User: The target is a DUF3768 domain-containing protein from Sphingomonadaceae, and the binder is a nanobody.

Target sequence: MTSTISRIAELNDRVRLGLDRNARIVMTATCLATLAGGDRIVSEAVAQAAVLAAVRRYEFKPDDGPKRNYGQFELEGHIVCFRIDYYDPSLEWGSEDPADAAVTVRVLTIMLPCDD

Starting nanobody: QGQLVESGGGLVQPGGSLRLSCADAGSSSNVIERGWYRQAPGKERELVARIDNAGSISYADFVKGRFTISRDNAKSTLYLQMNSLKPEDTAMYYCAKLVLTPLGLFLEYWGQGTRVTVSA

Predicted structure:
Amino acid sequence: MTSTISRIAELNDRVRLGLDRNARIVMTATCLATLAGGDRIVSEAVAQAAVLAAVRRYEFKPDDGPKRNYGQFELEGHIVCFRIDYYDPSLEWGSEDPADAAVTVRVLTIMLPCDD
Amino acid sequence: QGQLVESGGGLVQPGGSLRLSCADAGSSSNVIERGWYRQAPGKERELVARIDNAGSISYADFVKGRFTISRDNAKSTLYLQMNSLKPEDTAMYYCAKLVLTPLGLFLEYWGQGTRVTVSA
């Protein structure tokens, strides 16, 4: 019924799981600084690893939408979210077809809700 | 405290010019790209112009030769020369930079923006 949506969700999962070599994983500087200032997370490298692990383990809720392109979770007492955007290979324009990996570069942005 | 500070916005008549500046008080190491973005009320933020560390420049189609991005590495400042301004250019203009970390993550930094208003 919605095989295009299912394909998009599959490609989005590959990015979230670190399986898409052409994707960009982006974090806002404010998100990193906020997380790196916590009690358990004492460096930017540890904060990056912790956020990536949390994104990888994210369990989508029923109302997150069928494309699996947005999620929100708590980490170290802060709300963190991620969003996947679809670009052409030059990163200048939106993708012509997000269901076609050959013409799409996915950018997963990790941020605080105020960054969105 | 933010590392990017925009200036040079203001009110201008159609056909006028403005020069935006973005001072970067932070480290310039591993900056791979700098750019200008804009956001009009009720619209999504959109790319205006970007320049990478090799000097390659890209402009959005709506620029149509009216704007020029440039940088002064000695002053750590990015510029946007905006000519032939139209009411459609009215927006908050943001400076941004993209930094590649040793772990391979991209960090994006944003300024607080400078307002440009082109009166009809």
């Amino acid at each position: 019924m919605t095989s295009t949506i299912s394909r998009i969700a599959e490609l989005n999962d590959r990015v979230r799981l670190g399986l898409d070599r052409n994707a960009r994983i982006v974090m806002t500087a404010t998100c990193l600084a906020t997380l790196a200032g916590g009690d358990r997370i004492v460096s930017e490298a540890v904060a990056q690893a912790a956020v990536l692990a949390a994104v990888r383990r994210y369990e989508f809720k029923p109302d997150d939408g069928p494309k699996r392109n947005y999620g929100q979770f708590e980490l170290e007492g802060h709300i963190v979210c991620f969003r996947i955007d679809y670009y052409d290979p030059s990163l200048e324009w939106g993708s012509e077809d997000p269901a076609d990996a050959a013409v799409t570069v996915r950018v997963l942005t990790i941020m605080l809700p105020c960054d969105d | 405290q933010g590392q990017l500070v925009e200036s040079g916005g203001g009110l201008v008549q159609p056909g006028g010019s403005l020069r935006l500046s973005c001072a970067d008080a932070g480290s310039s190491s591993n900056v791979i790209e700098r750019g200008w973005y804009r956001q009009a009320p009720g619209k999504e933020r959109e790319l205006v112009a970007r320049i990478d560390n090799a000097g390659s420049i890209s402009y959005a189609d709506f620029v149509k030769g009216r704007f020029t991005i440039s940088r002064d590495n000695a002053k750590s400042t990015l510029y946007l020369q905006m000519n032939s301004l139209k009411p459609e250019d009215t927006a908050m203009y943001y400076c941004a930079k993209l930094v590649l970390t040793p772990l391979g993550l991209f960090l994006e930094y944003w300024g607080q923006g400078t307002r440009v208003t082109v009166s009809a």

Where do they meet?

Advisor: The target's site comprises a strand from R24 to T28, helical residues including A29, L32, A45 and Q48, and a loop from S90 to W93. The nanobody's CDR3 runs along the strand, with F106 and E108 making backbone hydrogen bonds, while its CDR2 and framework meet the loop. Numbering is sequential along each chain, not by an antibody scheme. All structures and effects here are model predictions, untested by experiment.

User: With the starting nanobody as the template, is L103W likely to harm binding?

Advisor: No, it is likely neutral. In CDR3, L103 rests against the target's helical A45 and Q48. Tryptophan only grazes them, and binder T101 loses its hydrogen bond to Q48. The contacts don't explain why this costs so little. The template stays.

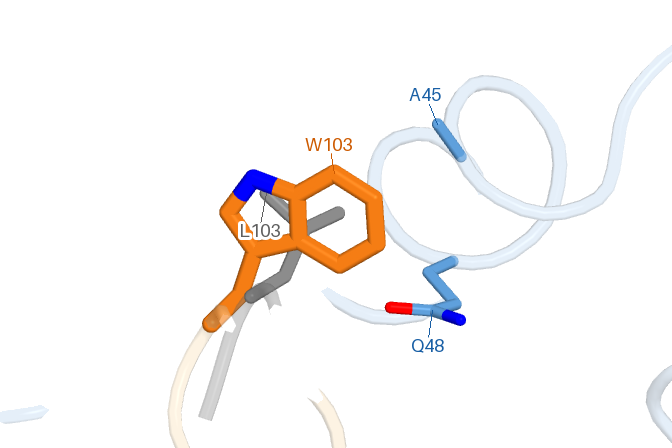
L103W beside target A45 and Q48, with the old side chain gray, the new one orange and the target's residues blue. In every panel, a dashed line is a polar contact in that particular model; only those that persist from model to model count as bonds in the text.

User: Is F106V/E108R likely to make the binder stickier?

Advisor: No, likely less sticky. Besides pairing with the target's backbone, F106 lies against its R24 and V26, and E108 against its V26 and T28. The variant cannot be placed reliably, and either the smaller side chain or the reversed charge could be responsible.

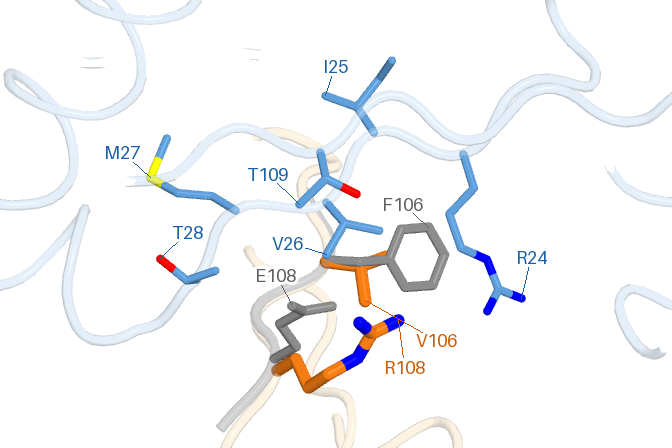
F106V/E108R along target residues R24 to T28.

User: Does R50I/L105W favour or disfavour binding?

Advisor: It is predicted to disfavour binding. R50 in CDR2 hydrogen-bonds to the backbone of target L91, while L105 in CDR3 nestles among target I25, M27 and Q48. No dependable arrangement emerges for the variant. Isoleucine's side chain cannot make that bond and tryptophan may be too bulky, but their effects aren't separated.

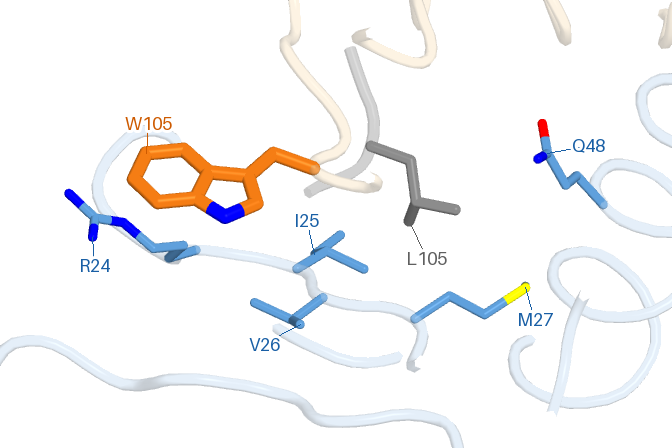
L105W with target I25, M27 and Q48.

User: Is R50H likely to be harmful?

Advisor: No, likely neutral. Histidine gives up the bond to target L91 and finds no lasting contact in its place, which suggests that bond is dispensable. The template keeps arginine.

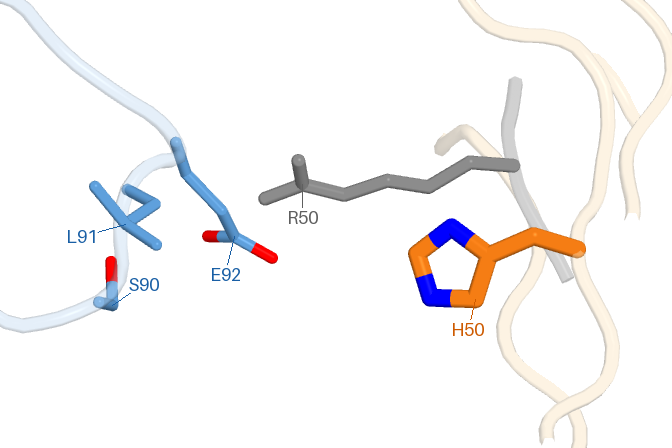
R50H near target S90, L91 and E92.

User: Should E108W make the binder stickier?

Advisor: No, likely less sticky. E108 touches target V26 and T28 and pairs with the backbone of M27 and A29. With tryptophan, the binding geometry becomes uncertain, perhaps because so large a ring fits poorly beside the paired strands.

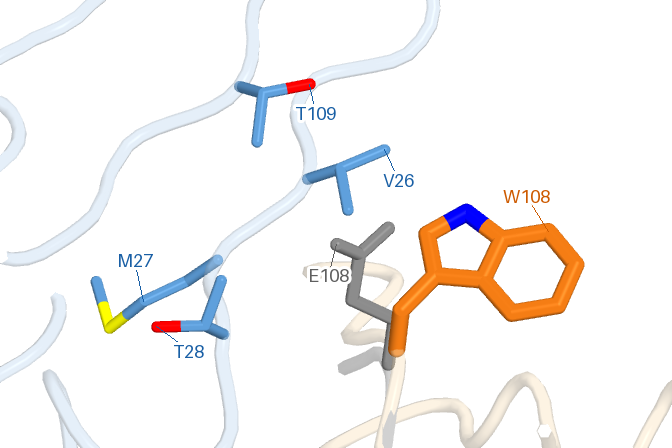
E108W laid onto the template's pose, beside target V26, M27 and T28.

User: Comment on whether E108H/Y109K favours binding.

Advisor: It disfavours binding in the prediction. The template's E108 sits along the target strand and Y109 leans on target A29, whereas the variant has no clear placement. Either CDR3 mutation might be the cause.

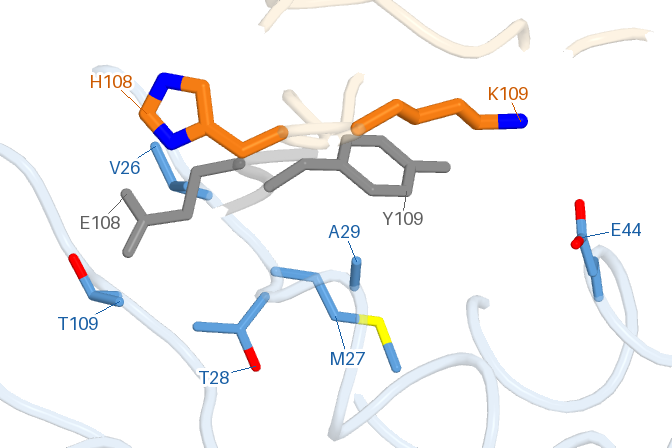
E108H/Y109K with target V26, M27, T28 and A29.

User: Is L105N likely to harm binding?

Advisor: Yes, likely harmful. Leucine contacts target I25, M27 and Q48, and with asparagine the model no longer settles on a complex. A polar amide is probably a poor partner for this largely hydrophobic patch.

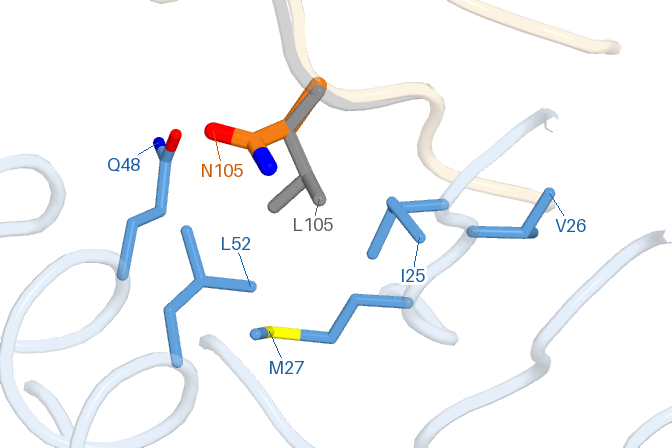
L105N laid onto the template's pose, among target I25, M27, Q48 and L52.

User: Is S58N/L105I likely to make the binder stickier?

Advisor: Yes, likely stickier. In CDR2, S58 hydrogen-bonds to target E92, which asparagine only brushes here. At 105, isoleucine keeps target M27 and Q48 but trades I25 for L52. It branches closer to the backbone than leucine, a shape that may suit this patch, although neither mutation is tried alone. This variant becomes the template.

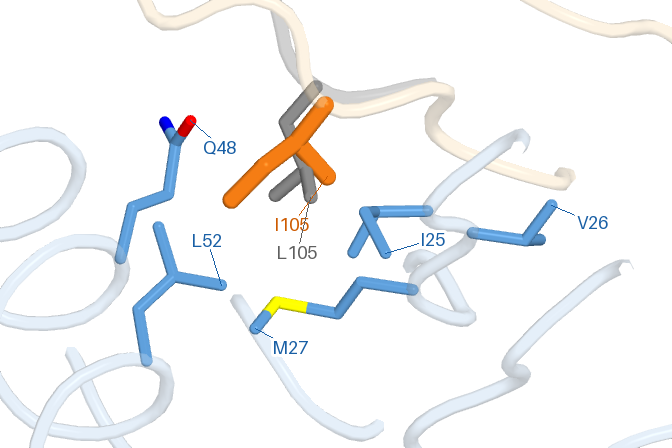
L105I among target I25, M27, Q48 and L52.

User: Does L107W/Y109V favour or disfavour binding?

Advisor: It is predicted to disfavour binding strongly. In CDR3, L107 makes hydrophobic contact with target M27 and L32, and Y109 with A29. The variant has no trustworthy bound position. Crowding at 107, lost coverage at 109, or both could account for that.

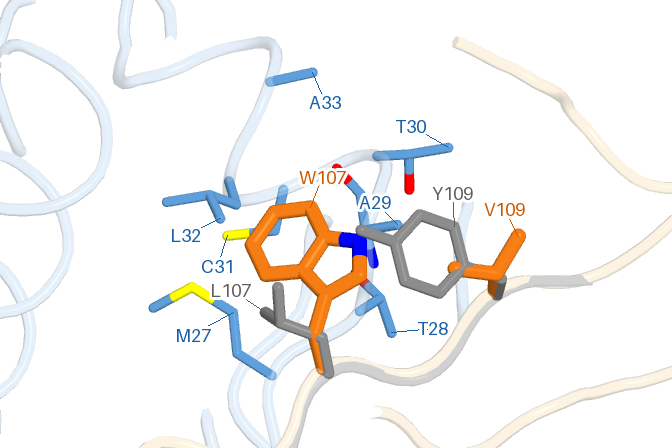
L107W/Y109V laid onto the template's pose, near target M27, A29 and L32.

User: Would N58S/L103I be harmful?

Advisor: No, likely neutral. Serine regains close contact and a hydrogen bond with target E92, while isoleucine at 103 keeps target Q48 but loses A45. This hints that L105I matters more than S58N in the earlier gain, though L103I clouds the comparison. The template is unchanged.

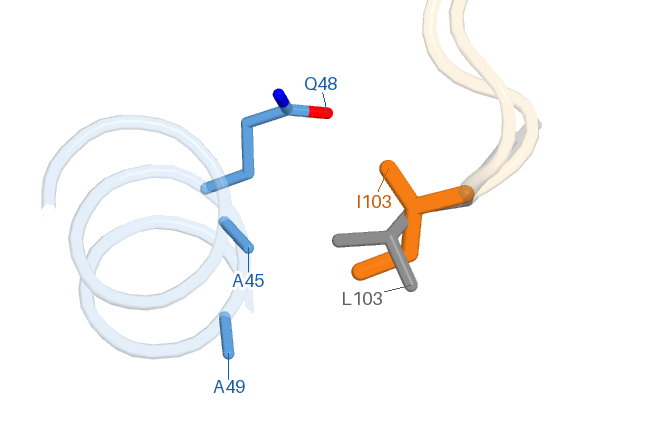
L103I beside target A45, Q48 and A49.

User: Is F106Y/Y109M likely to give a stickier binder?

Advisor: No, likely unchanged. Tyrosine at 106 preserves phenylalanine's contacts with target R24, I25 and V26, along with the backbone pairing. Methionine at 109 meets target A29 as tyrosine does. Both seem adequate substitutes, but neither is carried forward.

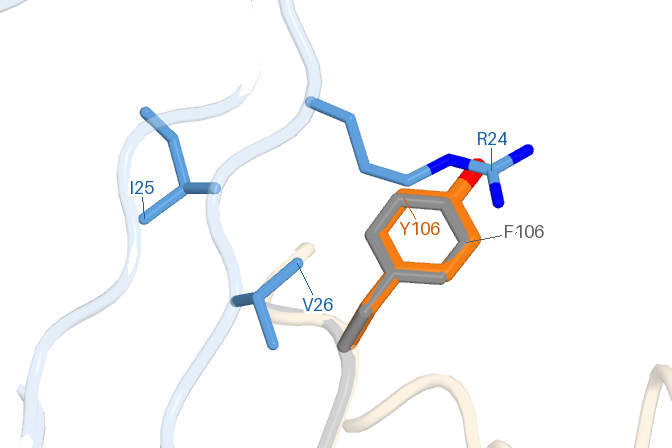
F106Y beside target R24, I25 and V26.

User: Comment on whether R50W favours or disfavours binding.

Advisor: It strongly disfavours predicted binding. In this template, R50 lies against target L91 and hydrogen-bonds to the backbone of S90 and L91. Tryptophan leaves the complex poorly defined. Since histidine is tolerated in the starting design without any steady contact, bulk is a likelier cause than lost bonds.

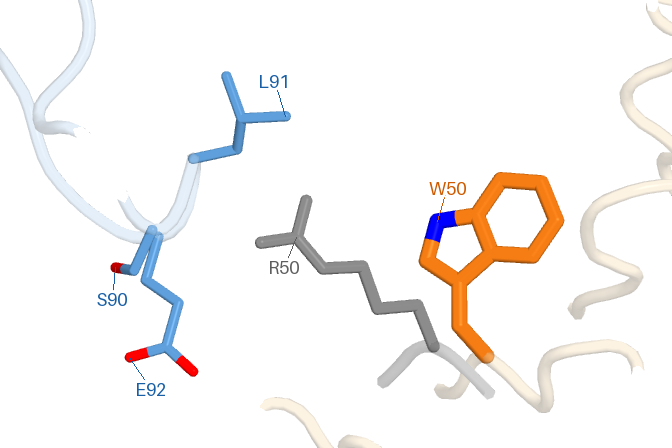
R50W near target S90, L91 and E92.

User: Is F106E likely to harm binding?

Advisor: No, likely beneficial. Glutamate loses the ring's packing against target I25, but still touches R24 and V26 and keeps the backbone bonds to I25 and M27. It also forms a salt bridge with the positively charged R24, which plausibly explains the gain. F106E joins the template.

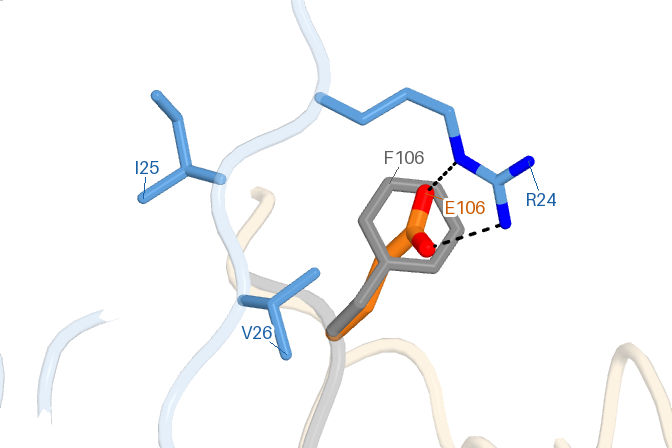
F106E beside target R24, I25 and V26.

User: On this template, is E108W likely to make the binder stickier?

Advisor: No, likely far less sticky. E108 contacts target V26 and pairs with the backbone of M27 and A29, while tryptophan merely skims all of them. Binder R50 also loses its bond to target L91, and framework D61 parts from target W93. The large ring appears to unsettle the wider interface.

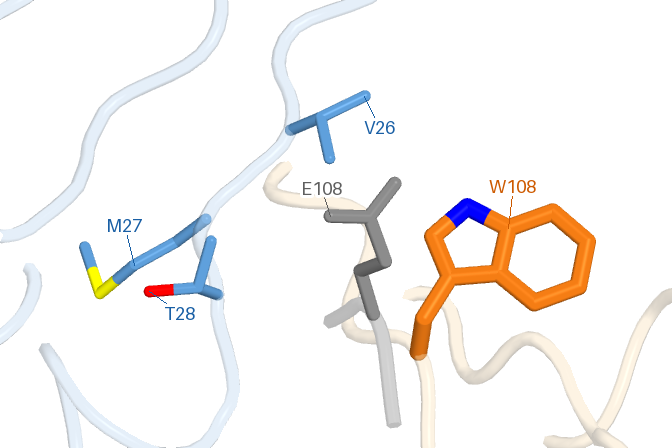
E108W beside target V26, M27 and T28.

User: Does L103E favour binding?

Advisor: No, it is expected to disfavour binding. Glutamate keeps leucine's contacts with target A45 and Q48 and even adds a hydrogen bond to Q48, so the contacts alone don't explain the result. Stripping water from a charge with no positive partner may cost more than the bond returns.

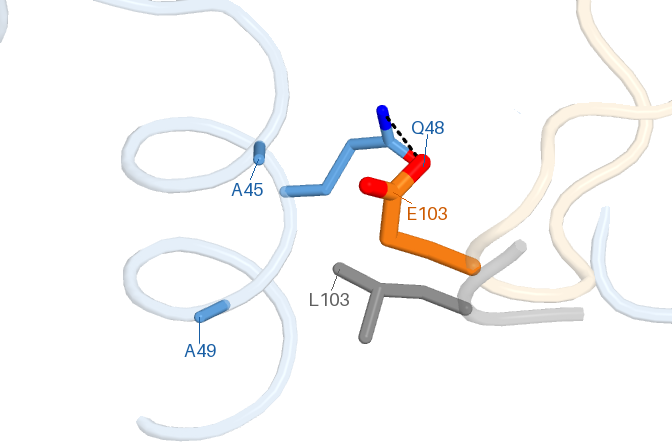
L103E beside target A45, Q48 and A49.

User: Is E108L likely to be harmful?

Advisor: No, likely beneficial. Like glutamate, leucine sits against target V26 and bonds through its backbone to M27 and A29. With the partners unchanged, a reasonable inference is that a moderately sized hydrophobic side chain suits V26 better than a charge, without tryptophan's bulk. E108L enters the template.

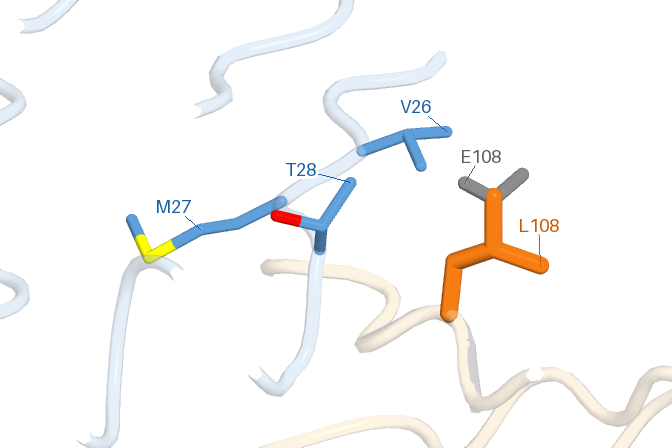
E108L beside target V26, M27 and T28.

User: Would E33K/L108P make the binder stickier?

Advisor: No, likely much less sticky. E33 in CDR1 forms a salt bridge with target R24, whereas lysine, positive like arginine, holds no stable contact. Proline at 108 still touches target V26, but the backbone bonds to M27 and A29 disappear, consistent with its missing amide hydrogen and constrained ring. Binder D61 also loses target W93. Either mutation could contribute, and neither is kept.

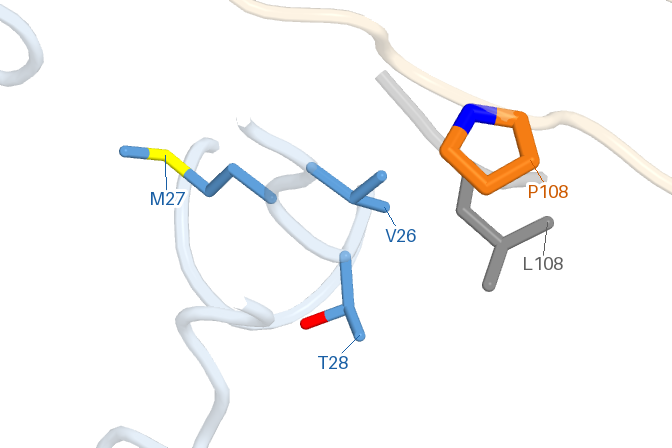
L108P beside target V26, M27 and T28.

User: Which design ranks best overall?

Advisor: The one carrying S58N/L105I/F106E/E108L. It is predicted to bind far better than the start, with a confidently modelled interface.

Its sequence: QGQLVESGGGLVQPGGSLRLSCADAGSSSNVIERGWYRQAPGKERELVARIDNAGSINYADFVKGRFTISRDNAKSTLYLQMNSLKPEDTAMYYCAKLVLTPLGIELLYWGQGTRVTVSA

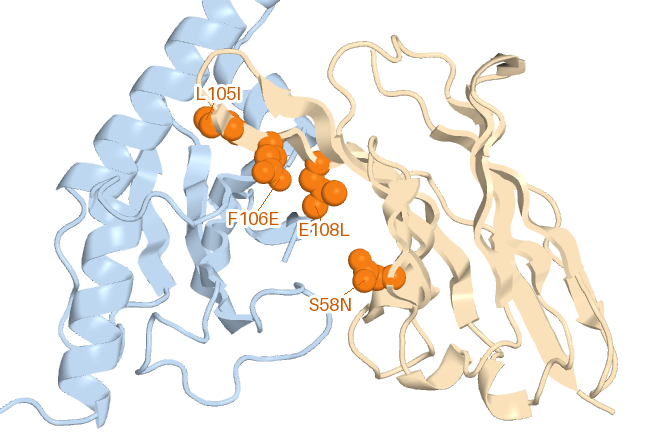
The whole complex, with the target pale blue, the binder pale orange and the S58N/L105I/F106E/E108L side chains as orange spheres.

User: What does this target want from a binder?

Advisor: The predictions favour a CDR3 whose backbone at 106 and 108 pairs with target I25, M27 and A29. They favour negative charge near target R24, supplied by binder E106 and E33. Elsewhere along CDR3 they favour medium-sized hydrophobic side chains: I105 against target M27 and L52, L107 against M27 and L32, and L108 against V26.

Around this core, binder T101 and L103 meet target Q48, and binder Y109 covers target A29. Binder R50, N58 and D61 meet target L91, E92 and W93 respectively, with N58 hydrogen-bonded in the final model. Positions 50, 58, 103 and 109 tolerate some variation.

The predictions argue against tryptophan at 50 or 108, asparagine at 105 and glutamate at 103. On the less direct evidence of paired mutations, they also discourage tryptophan at 105 or 107, proline at 108 and positive charge facing target R24.